# Shaping a minibinder for ribosomal protein uS8

How can a small helical protein grip a surface that is part greasy, part charged and part bare backbone? This site on small ribosomal subunit protein uS8 from Chlamydia caviae presents all three: strands with exposed nonpolar side chains, lysines and arginines around them, and backbone groups available for hydrogen bonding.

Target sequence: MGMTSDTIADLLTRIRNALKAEHLYVDLEHSKMREAIVRILKQHGFLAHYLVKEENRKRTMRIFLQYSNDRRPVIRQLKRVSKPSRRVYVPAAKIPYVFGNMGISVLSTSQGVLDGATARAKNIGGELLCLVW

Starting binder, 73 residues: GKKKKELQEELLKALIPMFFDDEGWDPKSVLELVSDPEAVKNMIEQAERKPGYEEYKKYAEKALEIIKELAKQ

The predicted pose of the binder on its target:
């Protein structure tokens, strides 16, 4: 069996590897959870854009990567926090500040997938999925 | 000048050779892209840095012109 048990960790690893290789984009299997995370990263300027393709009932996501003017990735680090083997939940008061306020956290909450600042403003905690800076 | 929707359609047409290597892309995600000219500009600038860009230069130049027109809307 070669299936990945942590599809979010796989998403982050594939983005990290594509950035290290200085690729324009990376294609990977779509899911609603992956899209929600990528959308937050795009909204915060860590990714340029993403496209979704449906072909023969299969969905692929093309993620366009973001680099600064000096050709370095805008994403410095991608850290997986909550894992299927060990879930991590935080109340709103304990949502971490990432690299001061230069980075973001991403949470799965009762109101959907939110960045940490939005979740804090709504006074909603949740599962701490990853940190990005 | 041309209407915003018309310019977005022209922008998509210019982007196909560079970023859409086949059909089947979800219309929602495509519309979101052409509705964000700054993202498109950044993607083109990053593509200019890649080997093999020369064959797409004509399409990139057209797309950048359209982006300038959209900024005037």
């Amino acid at each position: 069996m070669g299936m990945t048990s942590d599809t979010i960790a796989d998403l982050l690893t594939r983005i990290r590897n594509a950035l290290k290789a200085e690729h324009l984009y990376v294609d990977l299997e779509h899911s609603k959870m992956r899209e929600a995370i990528v959308r937050i990263l795009k909204q915060h300027g860590f990714l340029a854009h993403y496209l979704v393709k449906e072909e023969n009932r299969k969905r692929t996501m093309r993620i366009f990567l973001q680099y600064s003017n000096d050709r370095r990735p805008v994403i410095r680090q991608l850290k997986r926090v909550s894992k299927p083997s060990r879930r991590v939940y935080v109340p709103a008061a304990k949502i971490p500040y990432v690299f001061g306020n230069m980075g973001i956290s991403v949470l799965s909450t009762s109101q959907g997938v939110l960045d940490g600042a939005t979740a804090r403003a709504k006074n909603i905690g949740g599962e701490l999925l990853c940190l990005v800076w | 000048g041309k209407k915003k929707k018309e310019l977005q359609e022209e922008l998509l047409k210019a982007l196909i050779p560079m970023f859409f290597d086949d059909e089947g892309w979800d219309p929602k995600s495509v519309l979101e892209l052409v509705s964000d000219p700054e993202a498109v500009k950044n993607m083109i600038e990053q593509a200019e840095r890649k080997p093999g860009y020369e064959e797409y230069k004509k399409y990139a130049e057209k797309a950048l012109e359209i982006i300038k027109e959209l900024a005037k809307q």

Every structure and effect on binding described here is a prediction model's plausible guess, not a measurement. Each trial makes one or more substitutions in the reference, the best design so far. Residues belong to the binder unless identified as the target's.

## Trial 1: F20L

F20L scores far above the starting design and becomes the reference. In the loop after helix 1, Leu20 rests against target Leu51, as Phe20 did. Elsewhere, Asn42 and Gln46 gain hydrogen bonds to target Gln66, and Ser29 trades a hydrogen bond with target His49 for packing against target Val52. The smaller side chain may let the whole binder settle better.

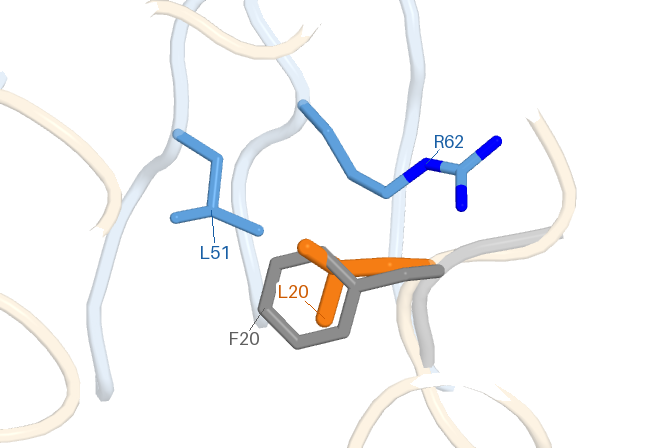
F20L, with the old side chain in gray, the new one in orange, and target Leu51 and Arg62 in blue. Throughout, dashed lines are the polar contacts of just the one model drawn; the text counts only contacts that most of the models share.

## Trial 2: F19G

F19G scores far below the reference. Phe19, in helix 1, lies against the nonpolar patch around target Phe64. With glycine, no reliable binding arrangement emerges, probably because that packing is lost and the helix loosens.

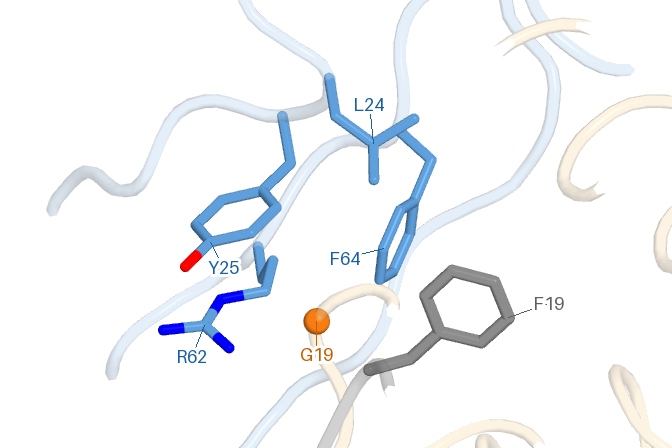
F19G beside target Leu24, Tyr25, Arg62 and Phe64.

## Trial 3: F19I/L33F

Together, F19I/L33F score far below the reference, and the binder's placement becomes uncertain. Isoleucine may fit target Phe64 less well than a flat ring, or phenylalanine may crowd target His49 and Leu51, which Leu33 covers from helix 2.

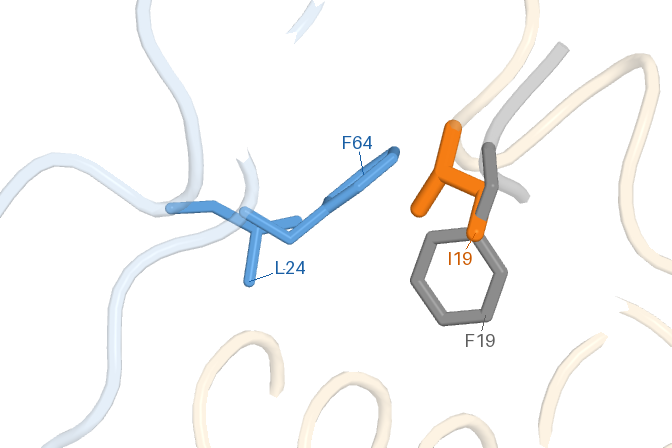
F19I beside target Leu24 and Phe64.

## Trial 4: F19M/L20K

F19M/L20K also scores far below the reference, yielding no trustworthy complex. A flexible chain replaces the ring on target Phe64, and a charge replaces the leucine on target Leu51. Either could disrupt the nonpolar packing.

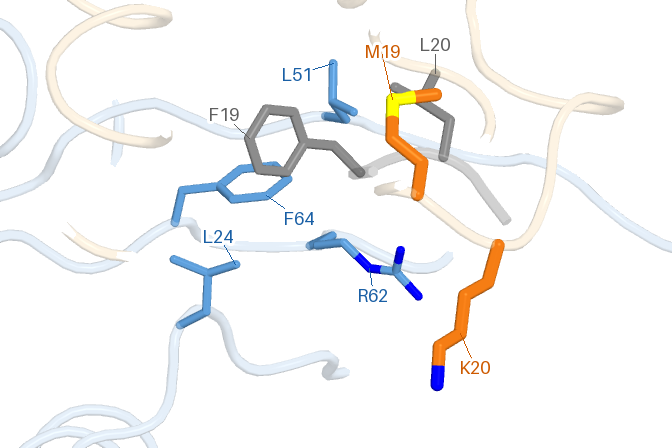
F19M/L20K with target Leu24, Leu51, Arg62 and Phe64.

## Trial 5: M43I/Y53W

M43I/Y53W scores above the reference, and both substitutions are kept. In helix 3, Ile43 retains methionine's contact with target Phe64 while shifting from target His49 to Ala48. In the following loop, Trp53 reaches target Leu24, whereas Tyr53 had no consistent partner. Either or both may cover nonpolar surface better, outweighing the lost hydrogen bonds to target Gln66.

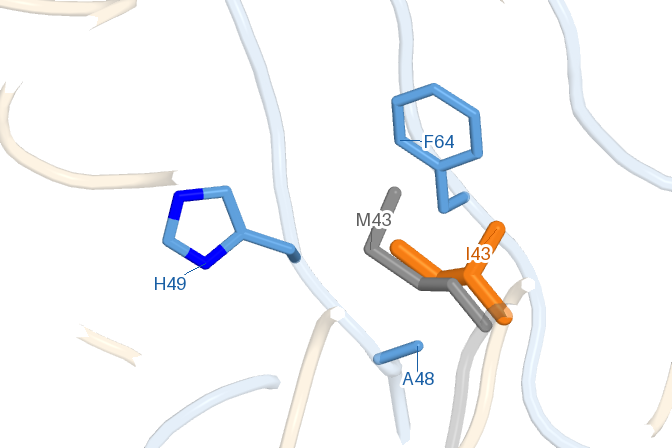
M43I among target Ala48, His49 and Phe64.

## Trial 6: W25F

With W25F, the design scores below the reference. The loop residue Trp25 spans target Leu51, Val52, Lys53 and Arg62, a good setting for a broad ring because lysine and arginine have long hydrocarbon stems. Phenylalanine no longer reaches target Val52, which may explain the drop.

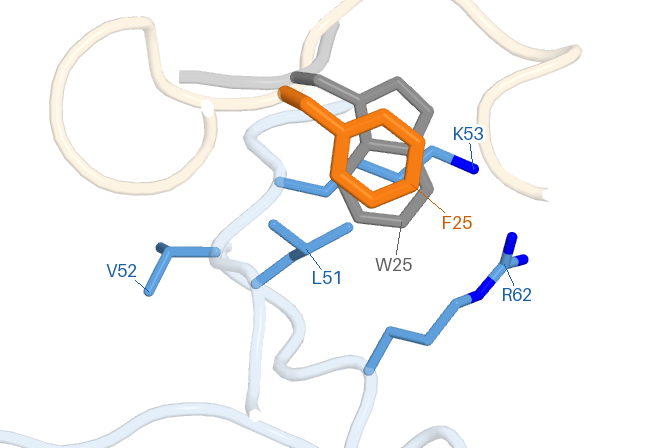
W25F against target Leu51, Val52, Lys53 and Arg62.

## Trial 7: D22E/E23P/P37I

D22E/E23P/P37I scores above the reference and replaces it. The binder's Asp22 formed a salt bridge with target Lys53, and the longer glutamate reaches target Arg62 too. Pro23 only grazes the target but may stiffen this loop, while position 37 in helix 3 has no lasting contact before or after. The added bridge is a plausible cause, though it is not tested alone.

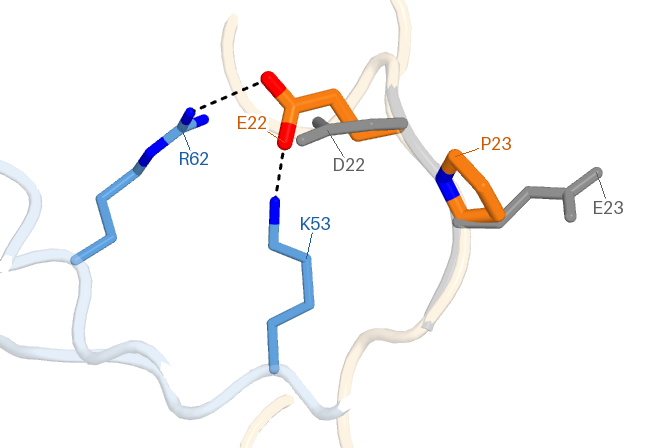
D22E/E23P near target Lys53 and Arg62.

## Trial 8: S29A/K50L

S29A/K50L scores below the reference. In helix 2, alanine loses serine's hydrogen bond to the backbone of target Val52 and most of its packing. In the loop after helix 3, leucine exchanges lysine's hydrogen bond to the backbone of target Glu22 for packing against target Glu22, Leu24 and Tyr67. Salt bridges to target Arg39 and Lys42 also disappear, and the new contacts apparently cannot repay these losses.

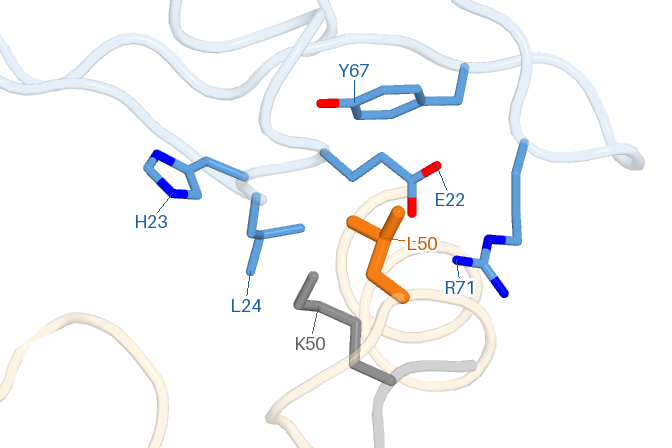
K50L near target Glu22, Leu24 and Tyr67.

## Trial 9: W25F/N42S

W25F/N42S scores about level with the reference and is not kept. Phe25 again misses target Val52, while Ser42 in helix 3 hydrogen bonds to target Gln66, which asparagine only brushed. That bond may offset the smaller ring, although the reference has also changed since W25F was tried alone.

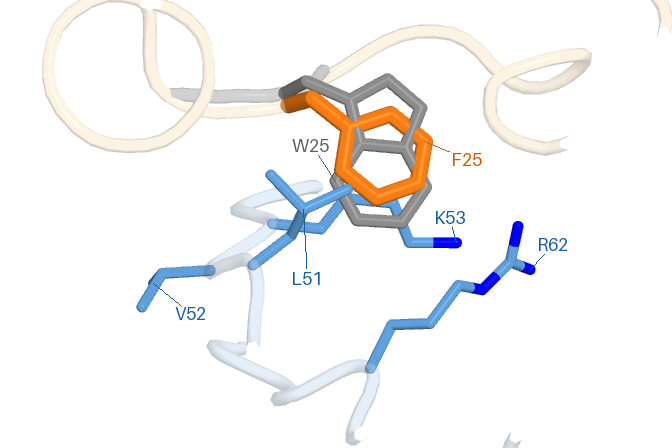
W25F beside target Leu51, Val52, Lys53 and Arg62.

## Trial 10: W25H/S29E/A71E

The combination W25H/S29E/A71E scores far below the reference and cannot be placed reliably. Ala71 in helix 4 had no stable contact, so suspicion falls on the smaller, more polar ring and the new charge at the positions covering target Leu51 and Val52.

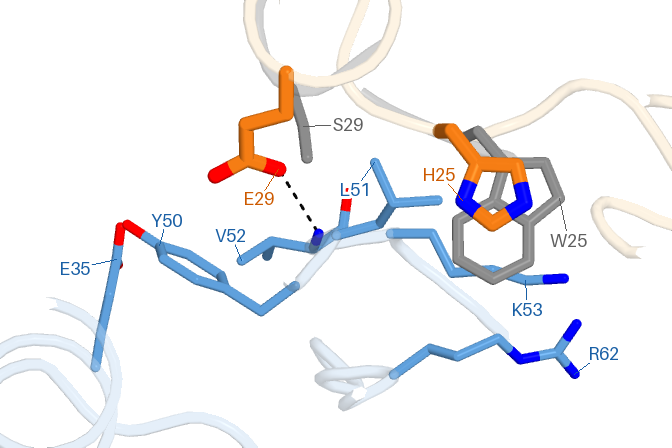
W25H/S29E with target Glu35, Leu51, Val52, Lys53 and Arg62.

## Trial 11: S29E/V30S/A47L

S29E/V30S/A47L scores below the reference. Glu29 lies along the target strand but loses serine's hydrogen bond to target Val52 and approaches the like charge of target Glu35. Position 30 stays peripheral, and Leu47 in helix 3 engages target Leu24 less than alanine did. The binder's loop also loses its backbone bond to target Glu54, so several causes are possible.

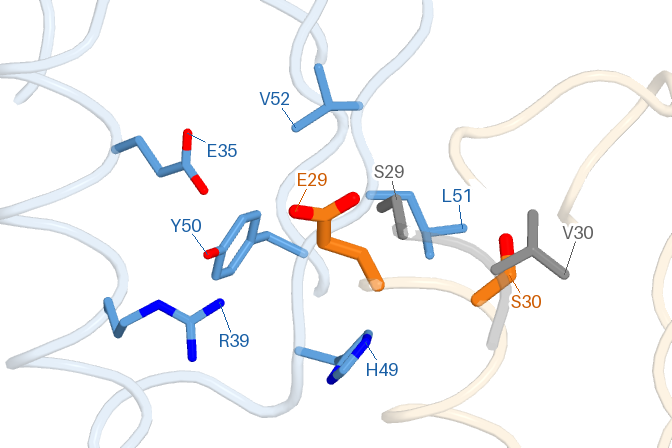
S29E/V30S near target Glu35, Tyr50, Leu51 and Val52.

## Trial 12: I43L/Q46F

I43L/Q46F, both in helix 3, scores far below the reference. Leu43 keeps the contacts with target Ala48 and Phe64. Phe46 still leans on target Tyr67 but cannot reproduce glutamine's hydrogen bonds to the backbone of target Leu65 and Tyr67. That loss probably contributes, alongside lost links from the binder's loop to target Glu54 and from its Glu22 to target Arg62.

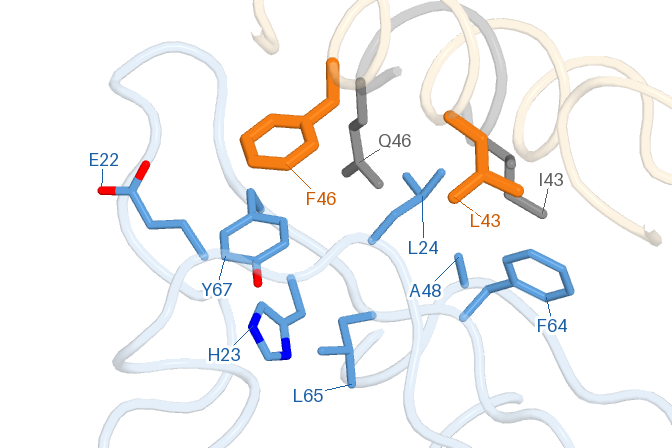
I43L/Q46F with target Ala48, Phe64, Leu65 and Tyr67.

## Trial 13: F19G/W25F

Carrying F19G/W25F, the design scores far below the reference, with no dependable docking. Both substitutions were unfavorable alone, and together they presumably strip packing from target Phe64 and Val52.

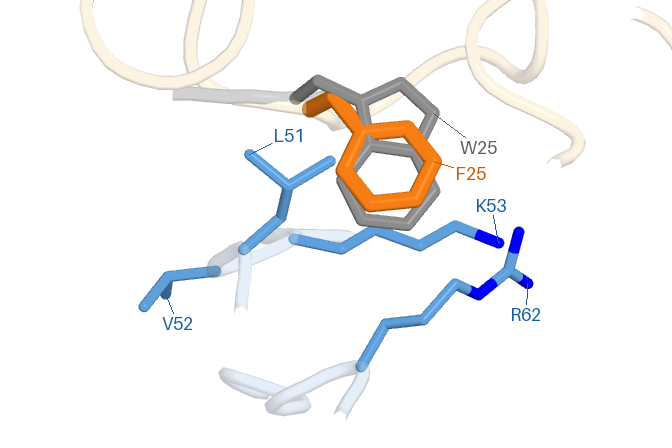
W25F with target Leu51, Val52, Lys53 and Arg62.

## Trial 14: W25H/N42S/A47V

W25H/N42S/A47V scores far below the reference. Of tryptophan's partners, His25 keeps only target Lys53. Ser42 bonds to target Gln66 and Val47 still meets target Leu24, but the salt bridge to target Arg39 and the hydrogen bond to target Tyr67 vanish. Reduced ring coverage is a likely contributor.

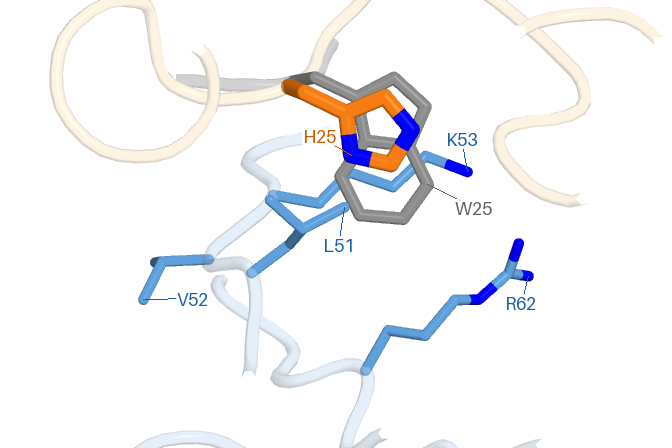
W25H beside target Leu51, Val52, Lys53 and Arg62.

## Trial 15: Q46V

On its own, Q46V scores below the reference. Valine nestles against target Leu24 and Tyr67 but has no amide to bond with the backbone of target Leu65 and Tyr67. This suggests that hydrogen bonding is worth more here than extra nonpolar contact.

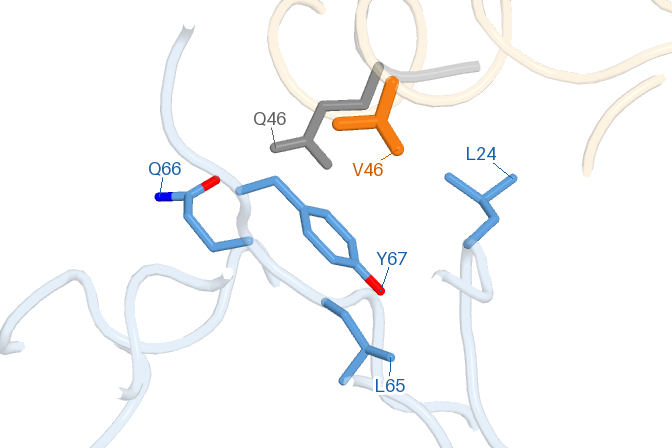
Q46V among target Leu24, Leu65, Gln66 and Tyr67.

## Trial 16: G24W/S29I/A39M

G24W/S29I/A39M scores far below the reference, leaving the complex unresolved. In the reference, the loop residue Gly24 pairs backbone to backbone with target Glu54, Ser29 bonds to target Val52, and Ala39 in helix 3 skims target Ala48 and His49. Added bulk at any of these could prevent close approach.

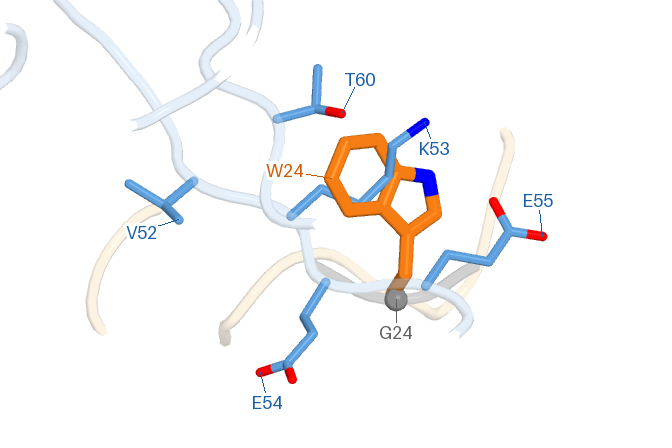
G24W, overlaid on the reference's pose, near target Val52, Lys53, Glu54 and Glu55.

## Trial 17: G24L/A39Y/I43F

G24L/A39Y/I43F likewise scores far below the reference and finds no convincing placement. Losing glycine may distort the loop beside target Glu54, while the new rings may overfill the space near target Ala48 and Phe64.

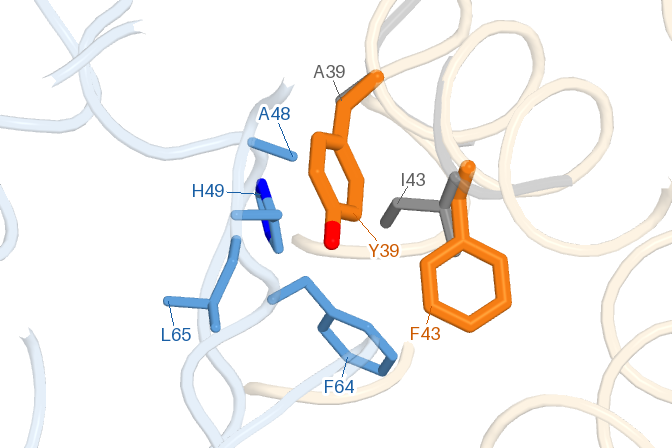
A39Y/I43F, overlaid on the reference's pose, near target Ala48, His49, Phe64 and Leu65.

## Trial 18: E32Q/D36N

The pair E32Q/D36N scores below the reference. Glu32 in helix 2 and Asp36 in the next loop formed salt bridges with target Arg39 and Lys42, respectively. Their similarly sized amides make only glancing contacts, suggesting that charge matters at one or both positions.

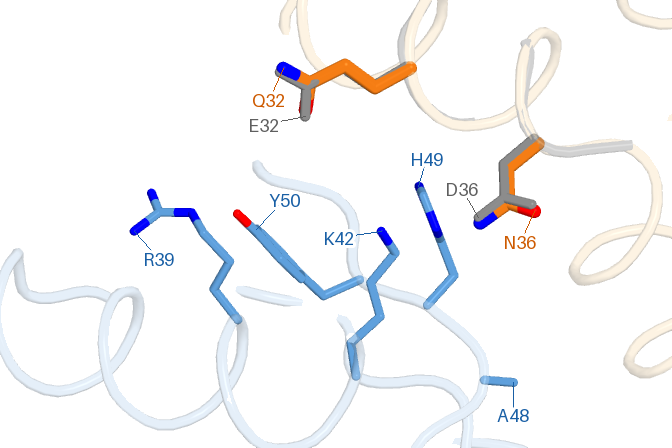
E32Q/D36N with target Arg39, Lys42 and His49.

## Trial 19: Q46N/K50N

Q46N/K50N scores below the reference. Asn46 keeps the hydrogen bond to target Leu65 but loses the one to target Tyr67, and Asn50 no longer bonds to target Glu22. Asparagine seems too short to reach these backbone groups.

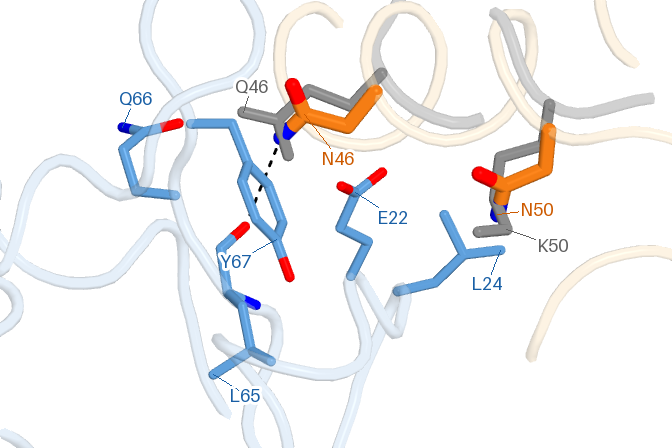
Q46N/K50N near target Glu22, Leu65 and Tyr67.

## The resulting design

The best design comes from trial 7. It carries F20L/D22E/E23P/P37I/M43I/Y53W, scores far above the start and has a confidently predicted interface.

Final sequence: GKKKKELQEELLKALIPMFLDEPGWDPKSVLELVSDIEAVKNIIEQAERKPGWEEYKKYAEKALEIIKELAKQ

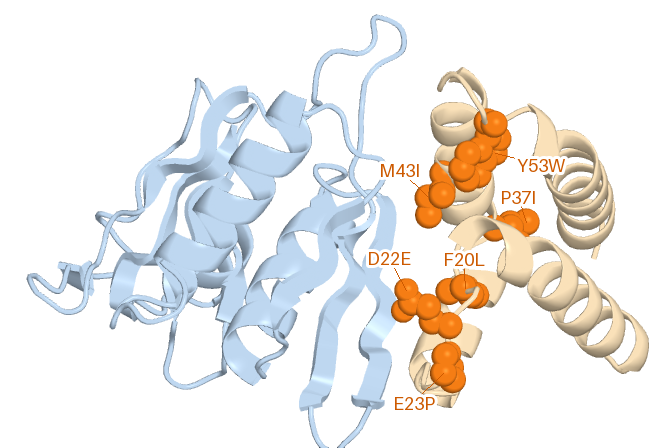
The final complex, with the target in pale blue, the binder in pale orange and the substituted side chains as orange spheres.

## What this target wants from a binder

The predictions favor a closely fitted nonpolar center: Phe19 on target Phe64, leucine at position 20 on target Leu51, and the broad ring of Trp25 across target Leu51, Val52, Lys53 and Arg62. Leu33 adds to this cover, as do Ile43 and Trp53, which are supported only as a pair.

Around that center, they favor polar groups that reach the target's backbone: the main chain of Gly24 and Asp26, the small hydroxyl of Ser29, and the longer side chains of Gln46 and Lys50. Acidic residues at binder positions 22, 32 and 36 complement the target's basic rim.

The predictions argue against removing the ring at position 19, shrinking the one at 25, neutralizing the acids at 32 and 36 together, or trading hydrogen bonds to the target's backbone for nonpolar contact. Extra bulk at positions 24, 29 and 39 also looks risky, though that evidence comes only from combined substitutions.